The target is acireductone dioxygenase from Planoprotostelium fungivorum.

Target sequence: MKAQFMKSGENVSKEQLEKLGVDSWILDADRWEEEGKLDQICKQRGYNYKDEVDSRKMPDLRSKLDNFLVEHIHDDEEIRFILEGGGYFDVRDAKSNSDDWIRITVEKGDMIVLPPGIYHRFLPDDNMFFHVMRLFQGEPVWTPHNRSELTDQRKARLEYVKKYVEAN

Starting minibinder sequence: MSVASRIVEKLEQTEQILEGYAFIAKEAIKRSGASEEKKQELLNIVDEKYKVFKEVLERLMEAVKKQ

The predicted pose of the binder on its target:
């Protein structure tokens, strides 16, 4: 997994991403059951739900891609483990007063967790190929909340700002 | 939320979608088997068309906000 500021091209470290609330691991996408590391993470974090999304099997792919491309938050963690293919998670550096993005390139074996309330988007590569495991704590809620003045006032957004922007 | 605010939100979302597809098209060009000269020509076309459509959307948003 690799991350860069889009405007400058400057590399962004894993530690810098953690200061924004973004966590990551590299796992064995072919043998994750035998490896056992995914299970350890899930037990530690309470992730007890999982399913898979494969762009090759999505009848409404185009409609879904339009939604992924729009800047949004979720009220819950976004937990993804890349089984095949890849793409880009763009996240805002909330302390910056610019419209820049941090582009996080994900590929097979990458696991990423985006915190509740972080503004982000997902872009596929030119192959439109991503096969991901989605994880959740409890009953899943996948609803995105697109950037707006109303979304800025959601509890999850306000808590994100308090924890990761204002705490420093 | 007003009708004008909803229109502006949809235009902003459209601009983000357009940016995403422009990026995807450029990546397809870079991975192609075309010559480097041809790739640069095609990349320039995508950038020029993206800028034009972005400007159209921004002018529409300005027009809506002035009502």
């Amino acid at each position: 997994m690799k991350a860069q500021f889009m405007k400058s091209g400057e590399n962004v470290s894993k530690e810098q991403l953690e200061k924004l609330g973004v966590d990551s691991w590299i796992l064995d996408a072919d043998r994750w059951e035998e490896e056992g590391k995914l299970d350890q993470i899930c037990k530690q974090r309470g992730y007890n739900y999982k399913d898979e999304v494969d762009s090759r099997k999505m009848p409404d792919l185009r409609s879904k891609l339009d939604n992924f491309l729009v800047e949004h938050i979720h009220d819950d963690e976004e937990i993804r483990f890349i089984l095949e293919g890849g793409g880009y998670f763009d996240v805002r550096d909330a302390k910056s007063n610019s419209d820049d993005w941090i582009r996080i390139t994900v590929e097979k074996g990458d696991m990423i967790v985006l915190p509740p309330g972080i503004y982000h988007r997902f872009l596929p590569d030119d192959n439109m190929f991503f096969h991901v495991m989605r994880l959740f704590q409890g009953e899943p809620v996948w609803t995105p909340h697109n950037r707006s003045e109303l979304t800025d006032q959601r509890k999850a957004r306000l808590e994100y700002v308090k924890k990761y922007v204002e705490a420093n | 939320m007003s009708v004008a605010s909803r229109i502006v939100e949809k235009l902003e979302q459209t601009e983000q979608i357009l940016e995403g597809y422009a990026f995807i098209a450029k990546e397809a060009i870079k991975r192609s088997g075309a010559s480097e000269e041809k790739k640069q020509e095609l990349l320039n076309i995508v950038d020029e068309k993206y800028k034009v459509f972005k400007e159209v959307l921004e002018r529409l948003m300005e027009a809506v906000k002035k009502q």

All structures and outcomes described here are computational predictions, and none has been tested experimentally.

## Step 1: S32A

The binder's loop residue S32 has no stable contact with the target. If S32A is made, binding is likely to be comparable. Alanine makes no contact either, and the starting design remains the incumbent, the best design so far.

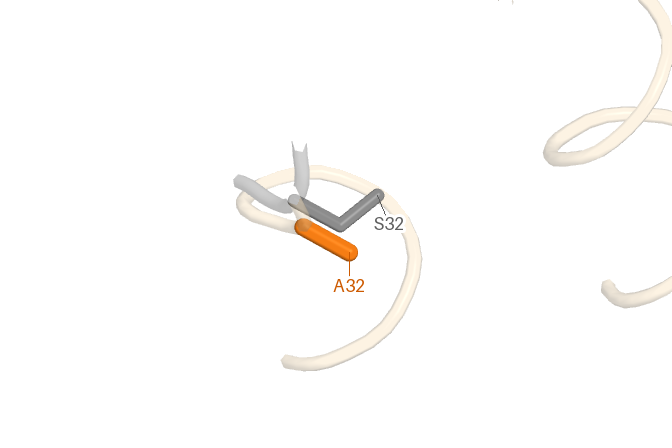
S32A, with no target residue near enough to draw; close-ups show old side chains in gray, new ones in orange and target residues in blue. In every panel, a dashed line is a polar contact in that particular model; some don't hold up in repeat predictions, and the text doesn't count them.

## Step 2: E19S and I24E

In the binder's first helix, E19 forms a salt bridge with target R121, and I24 rests against target P124 and M128. Introduced into the incumbent, E19S and I24E produce a large predicted loss in binding. The variant cannot be placed reliably on the target. Either removing the ion pair or putting a charge against nonpolar side chains could be responsible.

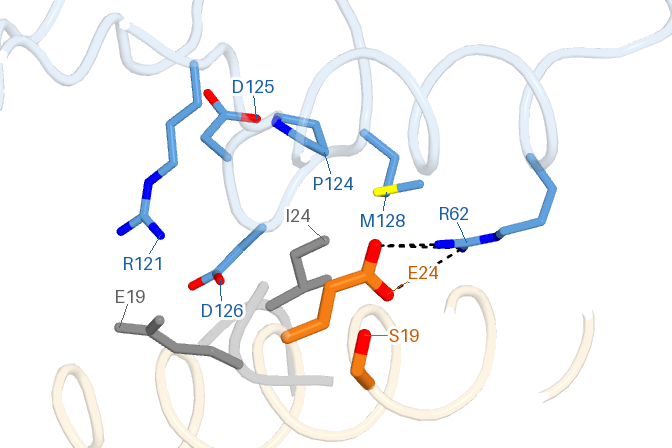
E19S and I24E, with target R62, R121, P124, D125, D126 and M128.

## Step 3: E19P and E27L

E19P replaces the binder's partner for target R121, and E27L a first-helix glutamate lying against target D126. The mutant's predicted binding is greatly diminished, and its position is uncertain. Proline cannot form the salt bridge and may distort the helix, although the leucine's share is unknown.

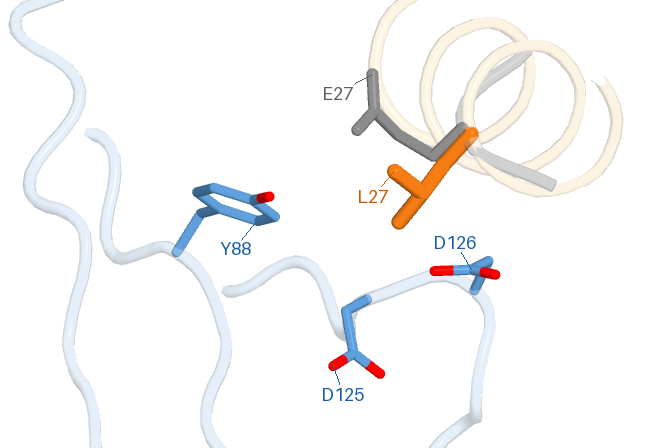
E27L overlaid on the earlier pose, with target Y88, D125 and D126.

## Step 4: E19H

This substitution changes only the glutamate paired with target R121. If E19H is made, binding is likely to be poorer. No dependable binding geometry emerges, which suggests that a mostly neutral histidine cannot stand in for the carboxylate.

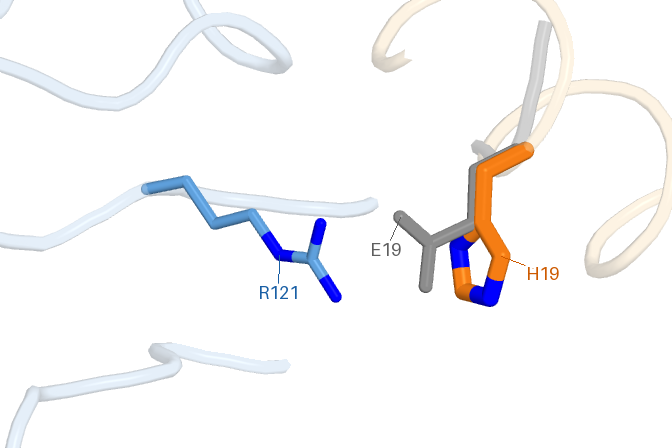
E19H overlaid on the earlier pose, with target R121.

## Step 5: Y21F

Binder Y21, in the first helix, hydrogen-bonds to target D66 and leans on target L69. Y21F produces a predicted loss in binding. The ring keeps L69 and reaches target L65, while binder Q16 trades contact with target V70 for a hydrogen bond to target E71. The missing hydroxyl, and with it the bond to D66, probably accounts for the loss.

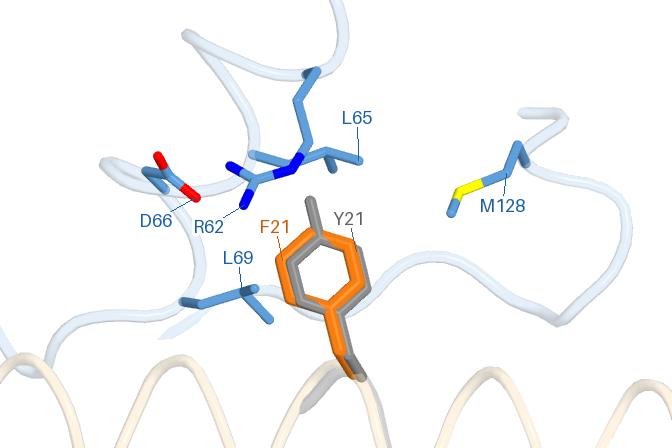
Y21F, with target R62, L65, D66, L69 and M128.

## Step 6: E15R and E27R

Both positions lie in the first helix, where E15 has no lasting target contact and E27 abuts target D126. The E15R/E27R mutant shows enhanced predicted binding and becomes the incumbent.

R27 stays against D126, hydrogen-bonds to target Y88 and forms a salt bridge with target D125, as binder R31 now also does. R15 remains unengaged. Exchanging an acid for a base beside two aspartates is a plausible explanation, but neither substitution is tested alone.

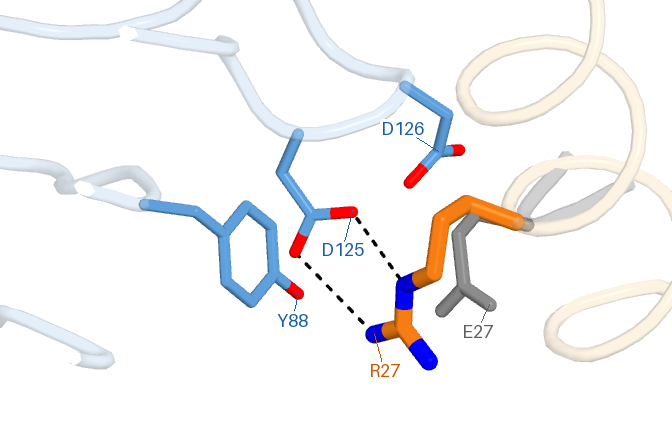
E27R, with target Y88, D125 and D126.

## Step 7: E9N and A28L

In the first helix, E9 grazes target S148 and A28 sits against target D126. If E9N and A28L are made, binding is likely to be poorer.

Both new residues keep those contacts, and the binder gains others with target N127, N146 and L150. However, binder R27 and R31 lose their salt bridges to target D125, and binder I24 leaves D126. The bulkier leucine may push the helix off this acidic loop.

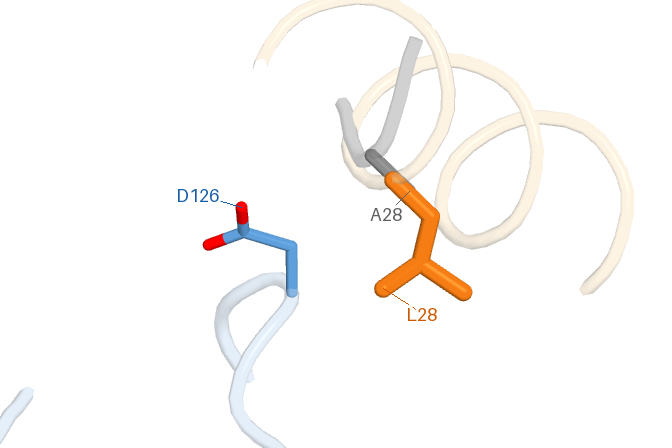
A28L, with target D126.

## Step 8: I17V and Y21V

Binder I17, in the first helix, lies against target D66 and V70, while Y21 contacts target L65 and L69 and hydrogen-bonds to D66. Introduced into the incumbent, I17V and Y21V produce a predicted loss in binding. V17 retains only D66, and V21 has no stable contact. Valine appears too short to cover this largely hydrophobic patch.

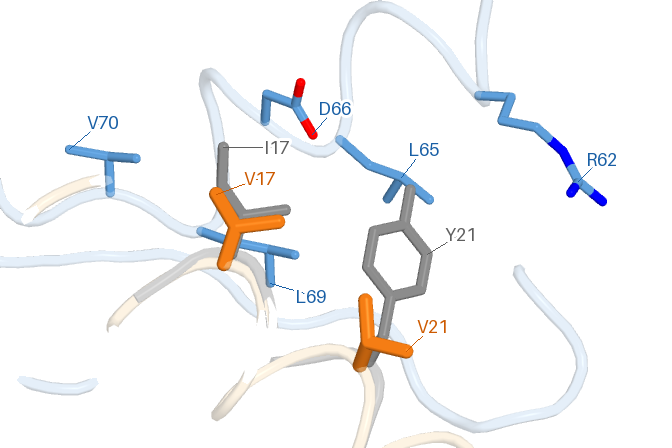
I17V and Y21V, with target R62, L65, D66, L69 and V70.

## Step 9: A28Y and R31E

Binder A28 touches target D126, and R31, in the loop after the first helix, forms salt bridges with target D125 and D126. The A28Y/R31E mutant has sharply diminished predicted binding.

Y28 only brushes D126 and target M128, E31 brings a negative charge close to D126, and binder R27 loses its bridge to D125. Repulsion is a likely contributor, possibly compounded by the tyrosine's bulk.

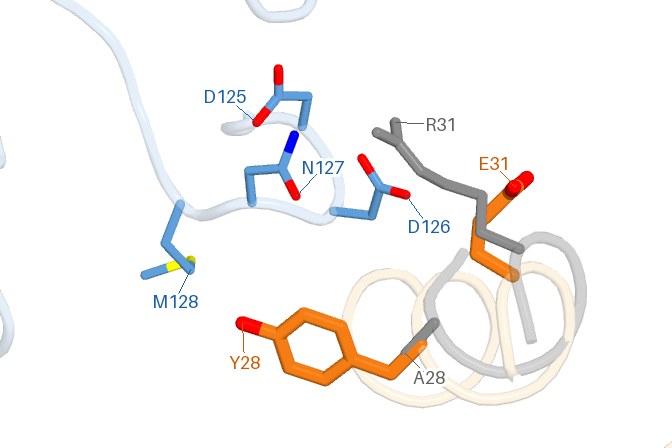
A28Y and R31E, with target D125, D126, N127 and M128.

## Step 10: R27Y and R31N

These binder arginines ion-pair with the target's acidic loop, and R27 also hydrogen-bonds to target Y88. If R27Y and R31N are made, binding is likely to be much poorer.

Y27 still hydrogen-bonds to Y88 and N31 bonds to target D126, but the salt bridges disappear, and binder I24 and A28 lose contact with D126. Neutral hydrogen bonds seem an inadequate replacement for positive charge here.

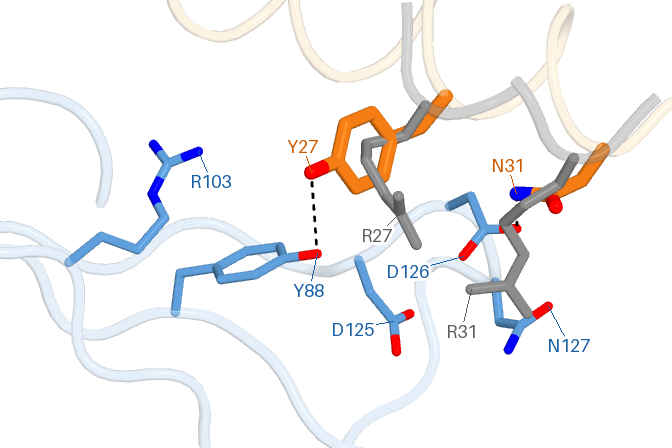
R27Y and R31N, with target Y88, R103, D125, D126 and N127.

## Step 11: Q16K and R27Y

Binder Q16, in the first helix, rests on target V70 and hydrogen-bonds to the backbone of target E71; R27 engages target Y88, D125 and D126. Q16K and R27Y together produce a large predicted loss in binding. The binder's placement is unreliable, so new contacts cannot be assigned. Disturbing polar anchors at two separate points on the helix may explain the result.

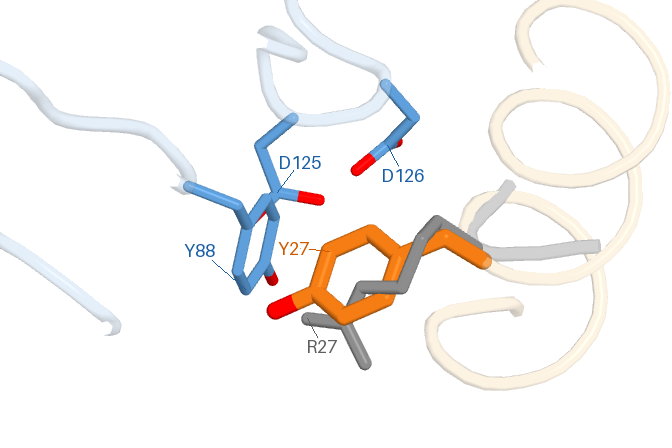
R27Y overlaid on the earlier pose, with target Y88, D125 and D126.

## Step 12: S2T

S2, at the binder's N-terminus, does not engage the target. Predicted binding is preserved in the S2T mutant. Threonine is likewise unengaged, and the incumbent stands.

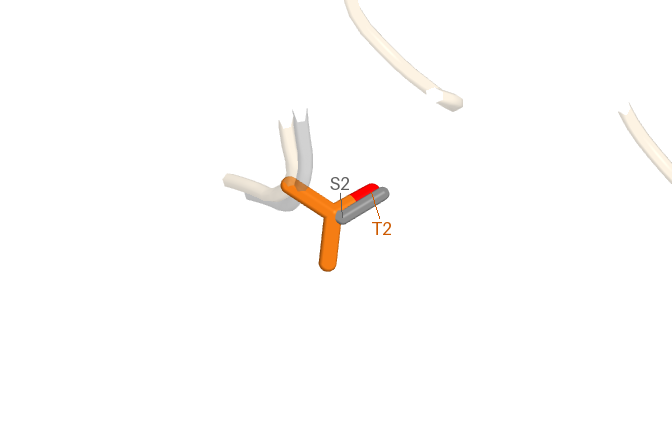
S2T, with no target residue within drawing range.

## Step 13: I24R and A28Y

Binder I24 fits against target P124, D126 and M128, and A28 adjoins D126 one helical turn later. If I24R and A28Y are made, binding is likely to be much poorer. No convincing complex is obtained. Two large side chains may overcrowd this surface, and the nonpolar P124 and M128 offer little to an arginine's charge.

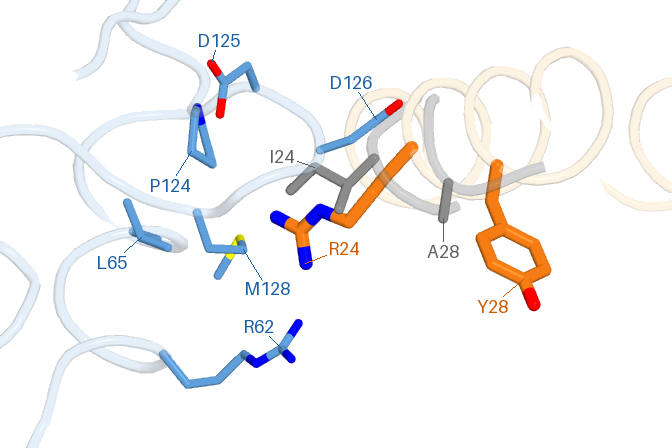
I24R and A28Y, with target R62, L65, P124, D125, D126 and M128.

## Step 14: E19K

Binder E19 still forms its salt bridge with target R121. Introduced into the incumbent, E19K produces a large predicted loss in binding. The variant has no well-defined position on the target. Lysine would turn attraction into repulsion, and every replacement tried here removes the negative charge, which appears to be the essential feature.

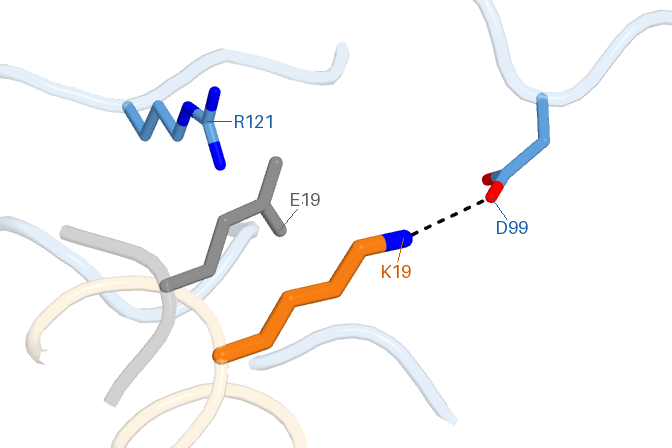
E19K, with target D99 and R121.

## Step 15: K10E

K10 lies in the binder's first helix, without a persistent target contact. The K10E mutant has enhanced predicted binding and becomes the incumbent. E10 makes no stable contact either, so the interface does not explain the gain.

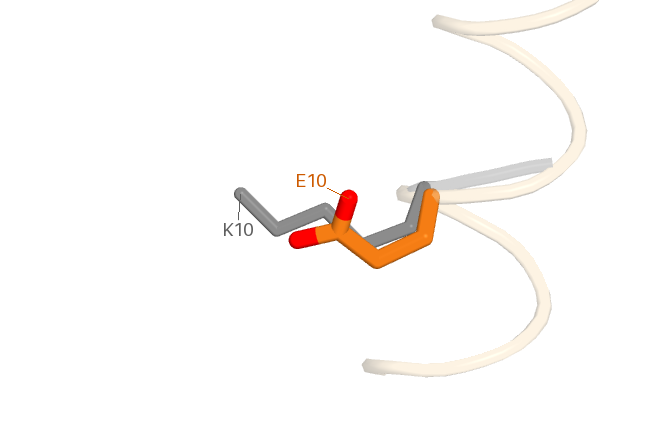
K10E, with no target residue close enough to show.

## Step 16: Y21M and A28K

Binder Y21 contacts target L65, D66 and L69, and A28 touches target D126. If Y21M and A28K are made, binding is likely to be much poorer.

M21 only skims L69, while K28 stays against D126 and hydrogen-bonds to its backbone. Losing the tyrosine's ring and hydroxyl is a likely cause, in keeping with steps 5 and 8, though the lysine may contribute.

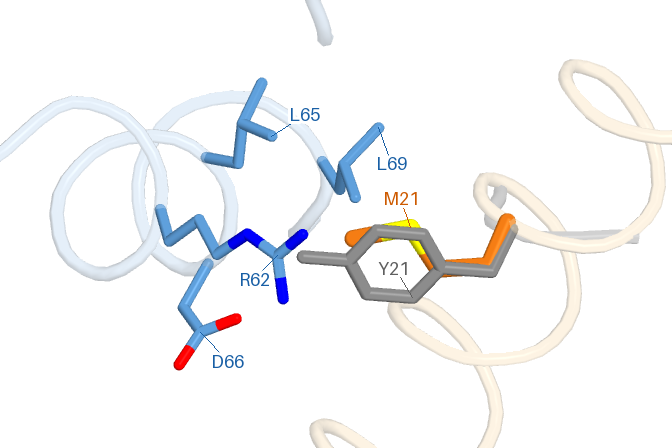
Y21M, with target R62, L65, D66 and L69.

## Step 17: I17R and S32A

Binder I17 rests on target D66 and V70, whereas S32 has no regular partner. I17R and S32A produce a large predicted loss in binding.

R17 keeps both contacts and hydrogen-bonds to the D66 backbone, and A32 stays unengaged. Further along, binder R27 loses its bond to target Y88, A28 leaves target D126, and R31 loses target D125. Since S32A alone is neutral in step 1, the longer arginine is the likelier cause, perhaps by shifting the helix.

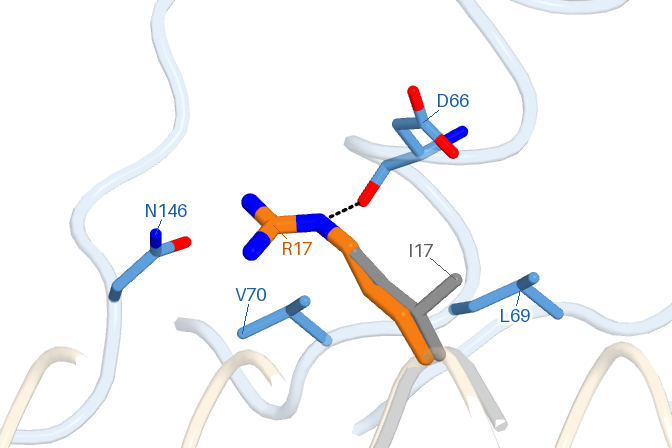
I17R, with target D66, L69, V70 and N146.

## Step 18: S32A and K39V

Neither S32 in the binder's loop nor K39 in its second helix holds a contact with the target. The S32A/K39V mutant shows enhanced predicted binding and becomes the incumbent.

Neither new residue engages the target. Elsewhere, binder I45 meets target R62, R27 settles against target Y88, and R31 hydrogen-bonds to target N127, although R31 loses its bridge to target D125 and I24 leaves target M128. A small repositioning of the helices may underlie the gain. S32A alone is neutral in the starting design, but K39V is never isolated.

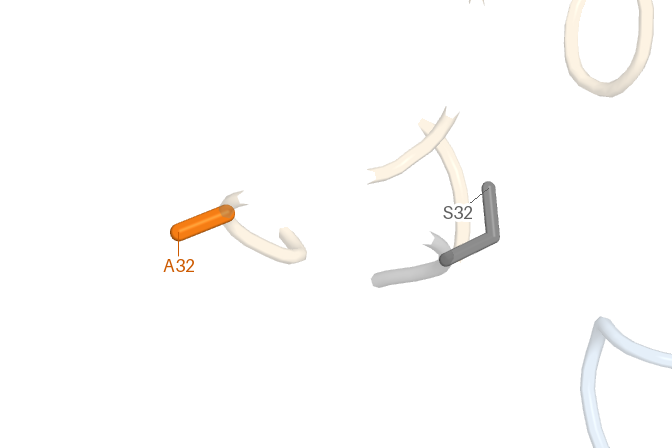
S32A, with the old binder overlaid on the new pose and no target residue near enough to draw.

## Step 19: Y50H

Y50, in the binder's second helix, has no stable target contact. If Y50H is made, binding is likely to be comparable. H50 is also unengaged, and the loss of the hydrogen bond between binder R31 and target N127 has little apparent effect. The incumbent is retained.

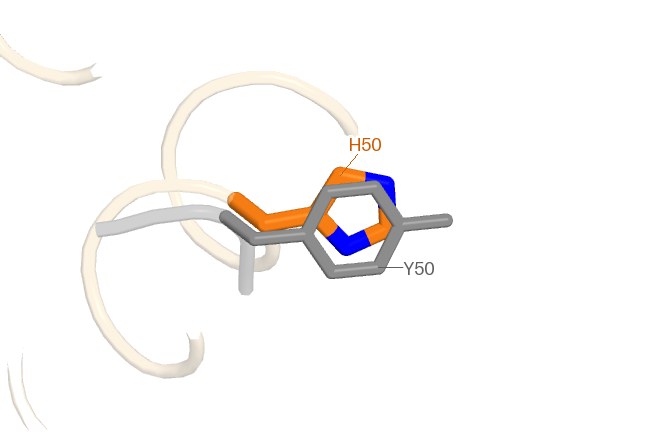
Y50H, with no target residue in range.

## The final design

The best design is that of step 18, carrying K10E, E15R, E27R, S32A and K39V. It is predicted to bind far better than the starting design, and its interface is modelled with confidence.

Final sequence: MSVASRIVEELEQTRQILEGYAFIAKRAIKRAGASEEKVQELLNIVDEKYKVFKEVLERLMEAVKKQ

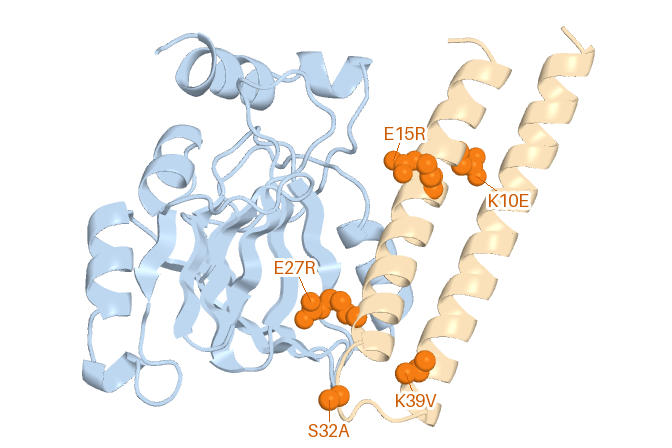
The final complex, with the target in pale blue, the binder in pale orange and side chains that differ from the start as orange spheres.

The predictions favor a first helix that matches several distinct target surfaces. Binder position 19 calls for an acid opposite target R121, and position 21 for a tyrosine that covers target L69 while bonding to target D66. These positions have the clearest support, from single substitutions. Paired substitutions suggest keeping isoleucine at 17, against target D66, L69 and V70, and at 24, against target P124. They also favor glutamine at 16, by the target E71 backbone, and a small residue at 28.

Near the target's acidic D125 and D126, the predictions favor arginines at binder positions 27 and 31. In the final model, R27 mainly engages target Y88, and R31 pairs with D126. Other binder contacts are present but untested: Q13 with target V70, F23 with target Y88 and R103, and, in the second helix, L42 with target M128, I45 and E48 with target R62, and K49 with target D66.

The changes to avoid, on these predictions, are removing the acid at 19, replacing Y21, shortening I17, charging 17 or 24, enlarging 28, and giving up the positive charges facing the acidic loop.